User: The target is a DUF5133 domain-containing protein from Streptomyces, possibly just one domain of it, and the binder is a nanobody. Where do they meet?

Target: MLLPDRHLVADLLSRYRAWERLVLADPLDTTTRSRFEDVAYTLCVLMGQRTAREAIVKAEAYLRRIKPVPIFPEGTERVGPGVGDRP

Starting binder: QVQLVESGGGSVQAGGSLRLSCAASGTTFRISLMGWFRQAPGKEREGVAALSTRDGSTYYADSVKGRFTVSLDNAKNTVYLQMNSLKPEDTALYYCAAGLVSPRLVLSPEVYLYWGQGTQVTVSA

Computed backbone of the complex, before any changes:
């Protein structure tokens, strides 16, 4: 599956924000900064974005989307050339 | 997504050996890093060993170097932790974890996205 789990995205975004605060509280701690940068990079990779700012925007938009609960495997929303919010 | 299932935990006397397995399934082609973590009661979760799936590099906590070996079987999407010369202080719940990137701090849990349920290792004196 190419789309990430919503709980995974929410958890990683929360980690990003927590580590950002830790860096701001102790900007001289290079270990804390390295951990923050690793988390930011992971968020970029998860969301397919080149910058943390873009990754955050995409993560927030992703978490706001309403995903229908499938009763039937596919649906009436499937039209040939990709219409709607699928893919 | 990625699902990780650990096995191989158990009880052993000090000086003994155990081999833990972590079978990965799902979209495993995205995994760049596999790690083993452990958590003893009242302690923080700590990194034990990790392996890059991209170039095969291995990393170990100082407390386990020379005793533990991490390895990967690509055909089975399974990572192993061979634990030799076990000590009572190795007693912990052991977790397998997977990440999408090769971070600077390989044994830090913050970048690992997928986690197994854990398997208990108990080493008696």
């Amino acid at each position: 599956m190419l789309l990430p789990d919503r709980h995974l995205v929410a958890d990683l975004l929360s980690r990003y924000r927590a580590w950002e605060r830790l860096v701001l509280a102790d900007p001289l701690d290079t270990t804390t900064r390295s951990r923050f940068e690793d988390v930011a990079y992971t968020l970029c990779v998860l969301m397919g974005q080149r910058t943390a700012r873009e990754a955050i925007v995409k993560a927030e938009a992703y978490l706001r989307r309403i995903k229908p609960v499938p009763i039937f495997p596919e649906g009436t929303e499937r039209v040939g050339p990709g219409v709607g919010d699928r893919p | 997504q990625v699902q990780l299932v650990e096995s191989g935990g158990g009880s052993v006397q000090a000086g003994g050996s155990l081999r833990l397995s972590c079978a990965a399934s799902g979209t495993t082609f995205r995994i760049s890093l596999m790690g083993w973590f452990r958590q003893a009661p009242g302690k923080e979760r700590e990194g034990v060993a990790a392996l890059s799936t991209r170039d095969g590099s291995t990393y170990y906590a100082d407390s386990v170097k020379g005793r533990f070996t991490v390895s990967l079987d690509n055909a089975k999407n399974t990572v192993y932790l061979q634990m030799n010369s076990l000590k009572p202080e190795d007693t912990a719940l052991y977790y397998c974890a997977a990440g999408l990137v090769s971070p600077r701090l390989v044994l830090s849990p913050e970048v690992y996205l997928y986690w197994g349920q854990g398997t208990q290792v108990t080493v008696s004196a």

Advisor: The site is mostly helical, taking in target residues L8, L12, R15, W19 and much of the stretch from S34 to L46, with loop residues L2 and L3 alongside. The binder reaches it mainly through CDR3. Numbering runs sequentially along each chain, without an antibody scheme. All structures and binding outcomes here are computer predictions, not measurements.

User: With L to F at position 113 of the binder, is the complex more or less stable?

Advisor: Much less stable, by prediction, so the starting binder remains the parent sequence, the best so far. In CDR3, L113 nestles against target L8, L12 and T42. With phenylalanine there is no dependable pose. Both side chains are hydrophobic, so the rigid ring may simply be the wrong shape.

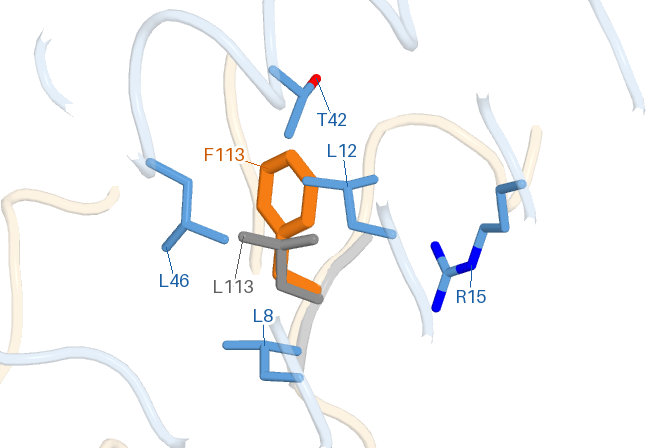
L to F at position 113, overlaid on the parent's pose near target L8, L12 and T42, with the old side chain gray, the new one orange and target residues blue. Throughout, dashed lines are the polar contacts of just the one model drawn; some don't hold up in repeat predictions, and the text doesn't count them.

User: Characterise the effect of P to G at position 103.

Advisor: Unfavourable: predicted binding suffers, and proline stays. P103 in CDR3 rests against target D38, whereas the glycine variant cannot be placed reliably. Glycine removes that contact surface and probably loosens a backbone that proline holds in shape.

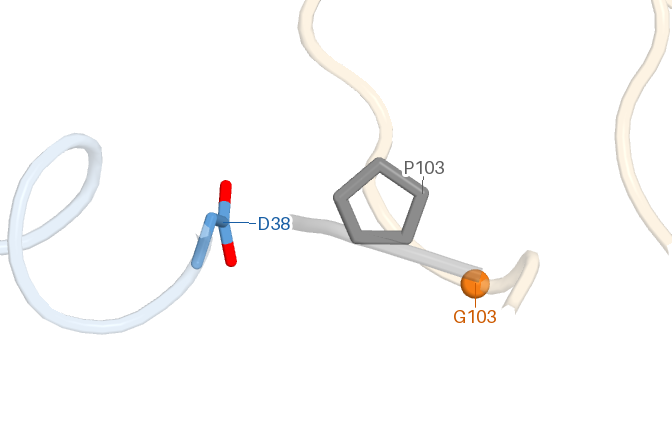
P to G at position 103, overlaid on the parent's pose beside target D38.

User: What is the expected outcome of R to K at position 54?

Advisor: Likely comparable to the parent sequence, which is retained. Neither residue makes a lasting target contact from this CDR2 position, and the charge is conserved. Elsewhere, binder R104 gains packing against target D38 and binder Q1 leaves target D5, with no evident net effect.

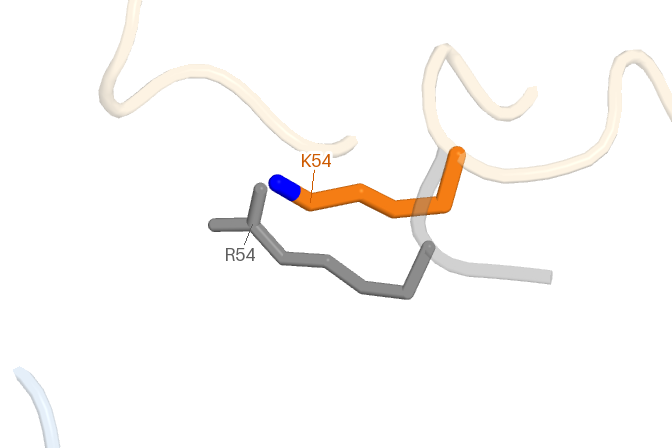
R to K at position 54, with no target residue near enough to show.

User: Does L to Y at position 113 leave the target bound more firmly?

Advisor: No, less firmly in the prediction, though the loss is smaller than with phenylalanine. Leucine's fit against target L8, L12 and T42 gives way to an uncertain pose, again suggesting that a ring suits this patch poorly. Leucine stays.

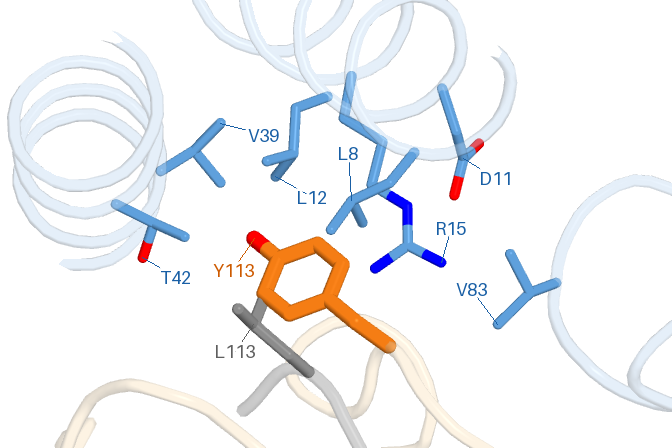
L to Y at position 113, among target residues including L8, L12, R15 and T42.

User: How does R to D at position 104 affect recognition of the target?

Advisor: Predicted recognition suffers badly, so arginine is kept. R104 in CDR3 forms a salt bridge with target E37 and a backbone hydrogen bond to D38. The aspartate variant has no trustworthy pose. Placing a negative charge beside these acidic residues probably turns attraction into repulsion.

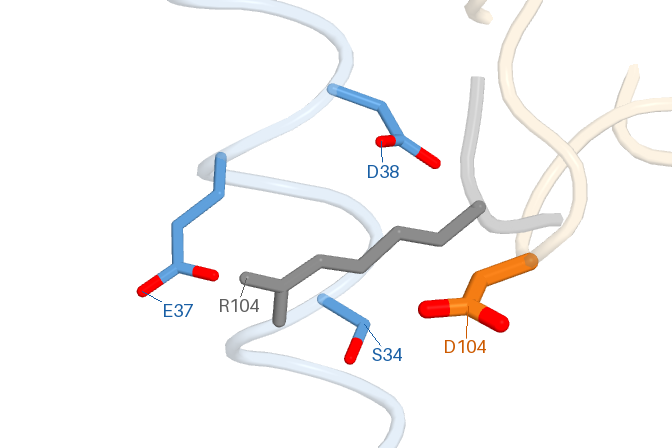
R to D at position 104, overlaid on the parent's pose near target S34, E37 and D38.

User: L to T at position 105: keep or toss?

Advisor: Keep; predicted binding improves, and this variant becomes the parent sequence. L105 in CDR3 lies against target S34 and R35, with a backbone hydrogen bond to D38. Threonine preserves these and adds packing and further hydrogen bonding with D38. A small polar side chain plausibly suits this charged surface better. Meanwhile, binder E110 takes over from V111 in touching target V39, and binder Q1 loses target D5.

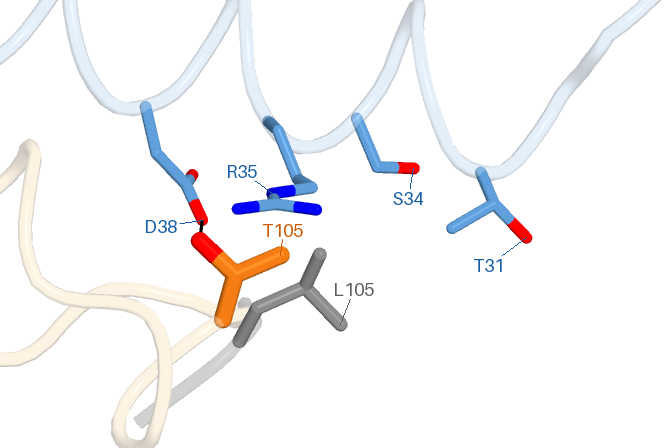
L to T at position 105, near target T31, S34, R35 and D38.

User: In this new parent, does L to Y at position 113 make the complex more or less stable?

Advisor: Less stable again, as modelled, and the replacement is dropped. L113 here contacts target L12 and T42, while tyrosine yields no settled pose. Threonine at 105 does not appear to make the ring any more welcome.

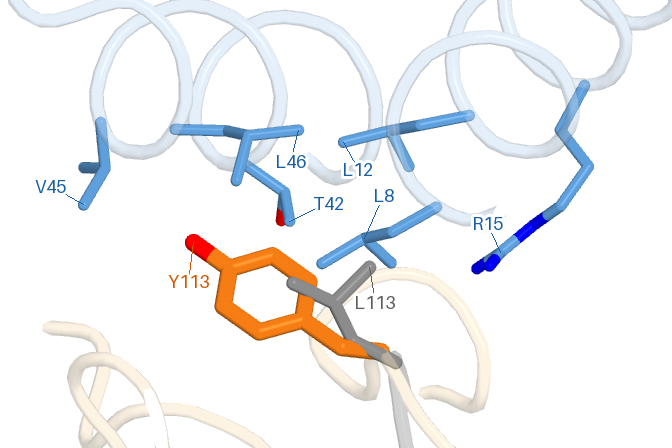
L to Y at position 113, with target L8, L12, T42 and L46 among the residues shown.

User: What effect does L to R at position 113 have?

Advisor: Strongly unfavourable: predicted binding falls sharply, and the parent sequence stands. Leucine's contacts with target L12 and T42 are replaced by no convincing arrangement. Arginine brings length and charge to a largely hydrophobic patch near target R15. Like the aromatic variants, it suggests a preference for a compact, nonpolar side chain.

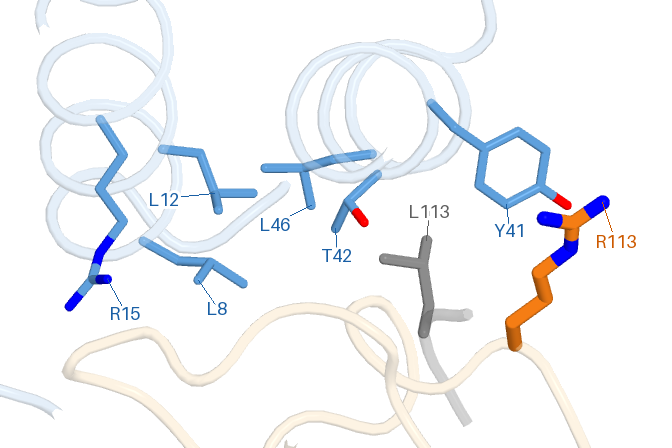
L to R at position 113, near target L8, L12, R15 and T42.

User: Report the expected outcome of R to Y at position 30.

Advisor: Likely far worse than the parent sequence, so arginine remains. R30 in CDR1 only grazes target V45, yet the tyrosine variant has no reliable pose. So slight a contact does not explain so large a loss.

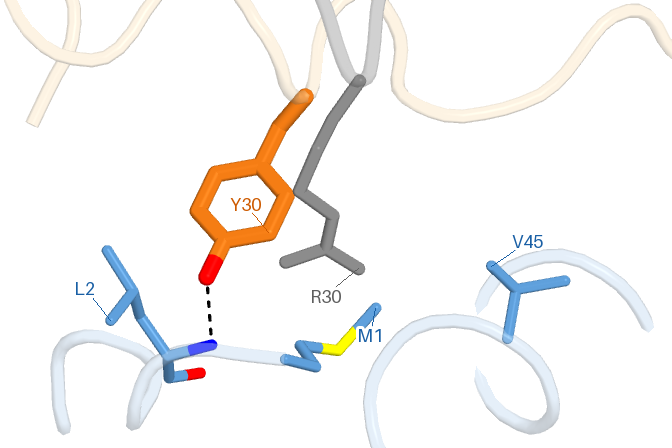
R to Y at position 30, near target M1, L2 and V45.

User: Is the target held more firmly with Y to E at position 112?

Advisor: No, it is predicted to be held far less firmly, and tyrosine stays. Y112 in CDR3 hydrogen-bonds to target R15 through the backbone. Glutamate could in principle do the same, but the variant cannot be positioned with confidence. The ring may support the loop's shape, or an added charge may be poorly tolerated here.

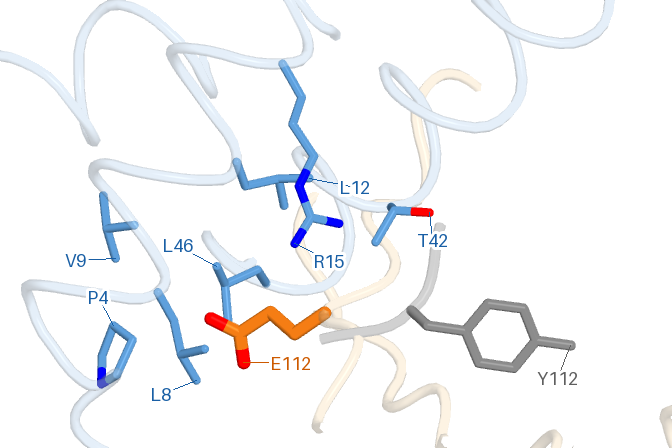
Y to E at position 112, overlaid on the parent's pose near target L8, L12 and R15.

User: What does S to G at position 108 do to recognition?

Advisor: Predicted recognition improves greatly, making this the new parent sequence. S108 in CDR3 hydrogen-bonds to target R35, which glycine merely brushes. Binder T105 also loses its packing against target S34 and D38 and its added hydrogen bond to D38. Lost contacts do not explain a gain; perhaps glycine relieves crowding or allows a more comfortable turn in the loop.

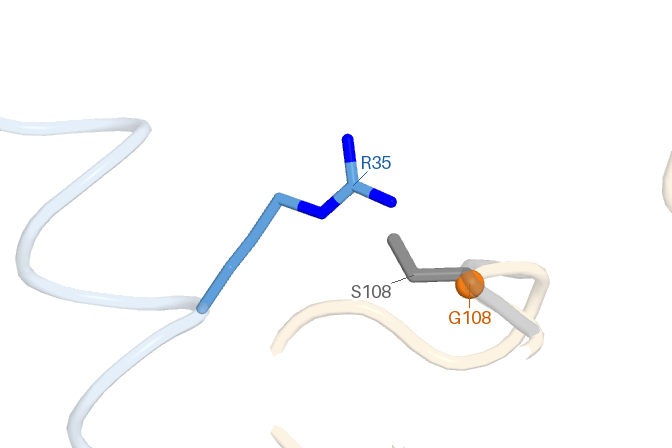
S to G at position 108, beside target R35.

User: Keep or toss P to T at position 103?

Advisor: Toss; predicted binding worsens. Threonine retains proline's packing against target D38 and adds a hydrogen bond to it. Binder T105 also regains its contacts with S34 and D38, while R104 loses a hydrogen bond to target S34. Since both glycine and threonine fall short, proline's backbone constraint probably matters more than an extra polar contact.

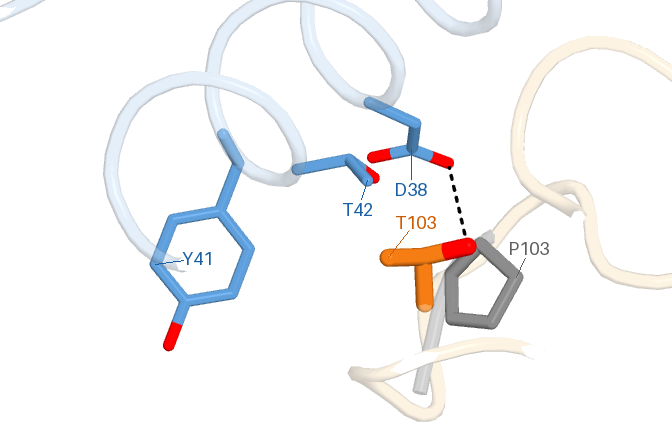
P to T at position 103, near target D38, Y41 and T42.

User: Would L to M at position 100 change the stability of the complex?

Advisor: It is predicted to be about equally stable, so the parent sequence keeps leucine. L100 in CDR3 leans on target L46, and methionine leans on V45 instead. Binder R104 loses its hydrogen bond to target S34 and a salt bridge with D38, at no clear cost. One hydrophobic contact seems to serve as well as the other.

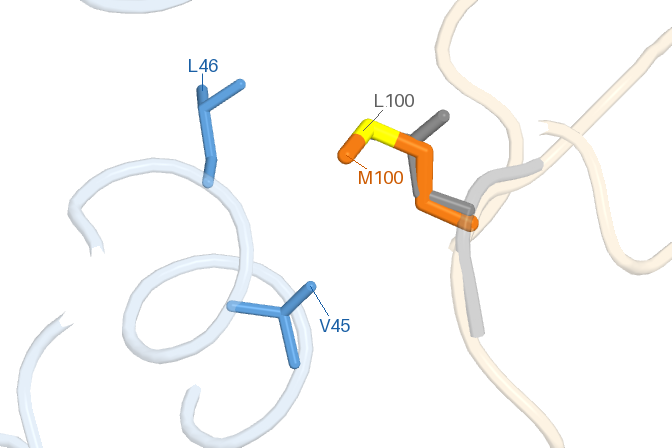
L to M at position 100 near target V45 and L46, with the old binder overlaid on the new pose.

User: Characterise the effect of G to T at position 99.

Advisor: Favourable: predicted binding improves, and the variant becomes the parent sequence. G99, at the start of CDR3, has no consistent target contact, while threonine lightly touches target T42. Binder R104 again gives up the S34 hydrogen bond and D38 salt bridge. The contacts hardly account for the gain, but a branched side chain may steady the base of the loop.

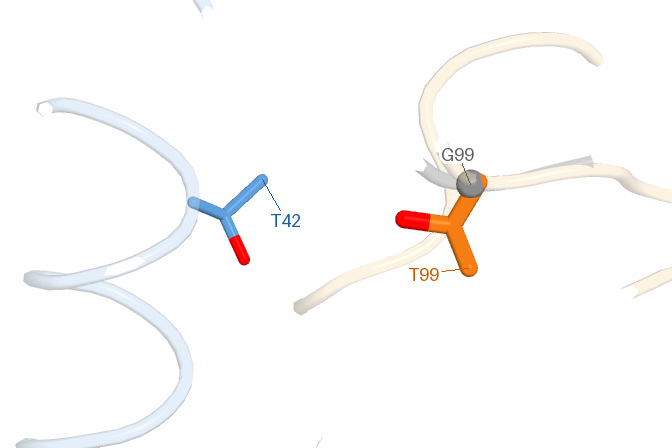
G to T at position 99, beside target T42.

User: What outcome is expected for G to E at position 108?

Advisor: Likely much weaker binding than the parent sequence, so glycine stays. Where glycine only skims target R35, glutamate presses against it and forms a salt bridge, while binder T105 loses its own contact with R35. Serine and glutamate both bond to R35 and both fare much worse than glycine, suggesting that space or backbone freedom counts for more here.

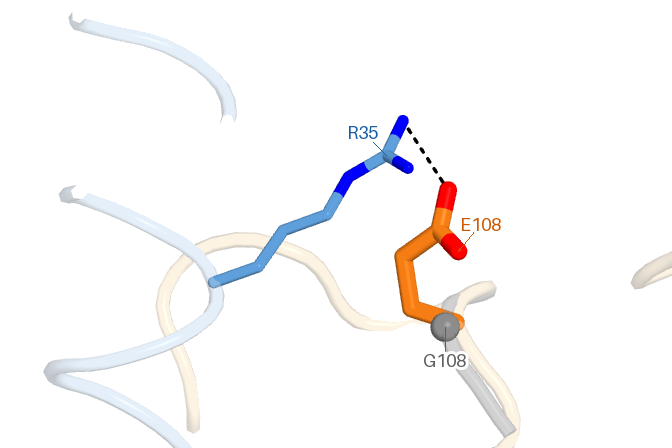
G to E at position 108, beside target R35.

User: Does S to K at position 57 give a firmer hold?

Advisor: No, the predicted hold is about as firm, and serine is retained. Neither side chain engages the target consistently from this CDR2 position, which probably explains why the added length and charge matter little.

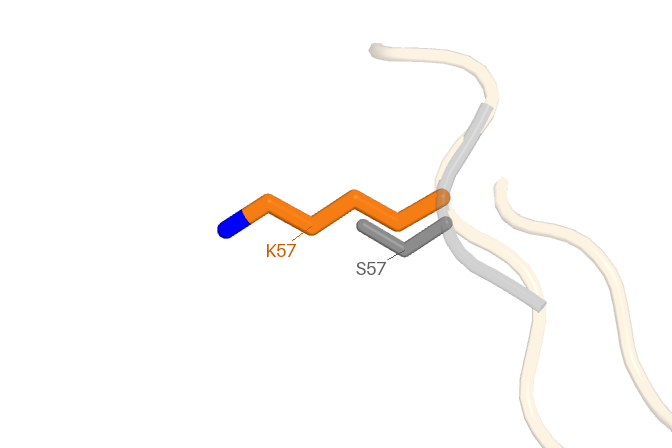
S to K at position 57, with no target residue in range.

User: Which design comes out best overall?

Advisor: The one combining L to T at position 105, S to G at position 108 and G to T at position 99. It is predicted to bind far better than the starting nanobody, with a confidently modelled interface.

Best design: QVQLVESGGGSVQAGGSLRLSCAASGTTFRISLMGWFRQAPGKEREGVAALSTRDGSTYYADSVKGRFTVSLDNAKNTVYLQMNSLKPEDTALYYCAATLVSPRTVLGPEVYLYWGQGTQVTVSA

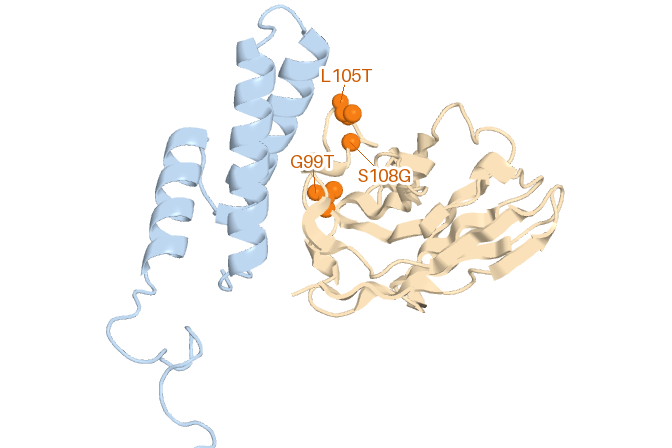
The whole final complex, with the target pale blue, the binder pale orange and side chains that differ from the start as orange spheres.

User: What does this target want from a binder?

Advisor: The predictions favour a CDR3 that matches both its hydrophobic and its charged surfaces. On the hydrophobic side, binder L113 fits against target L8, L12 and T42, supported by Y114 on L8, V101 on Y41, T42 and V45, and V111 on D38 and V39. On the charged side, binder R104 pairs with target E37, and E110 pairs with R35 while lying against W19 and V39. Backbone hydrogen bonds link binder 104 and 105 to target D38, and binder 110 and 112 to R15. Positions 101, 110, 111 and 114 are not varied, so their roles rest on modelled contacts alone.

Within the loop, the predictions favour threonine at 99 and 105, proline at 103 and glycine at 108. Position 100 accepts leucine or methionine, and lysine at 54 or 57 makes little difference. They disfavour aromatic rings or arginine at 113, aspartate at 104, glutamate at 108 or 112, tyrosine at 30, and giving up P103. An added hydrogen bond or salt bridge does not by itself improve predicted binding, probably because the loop's shape matters at least as much.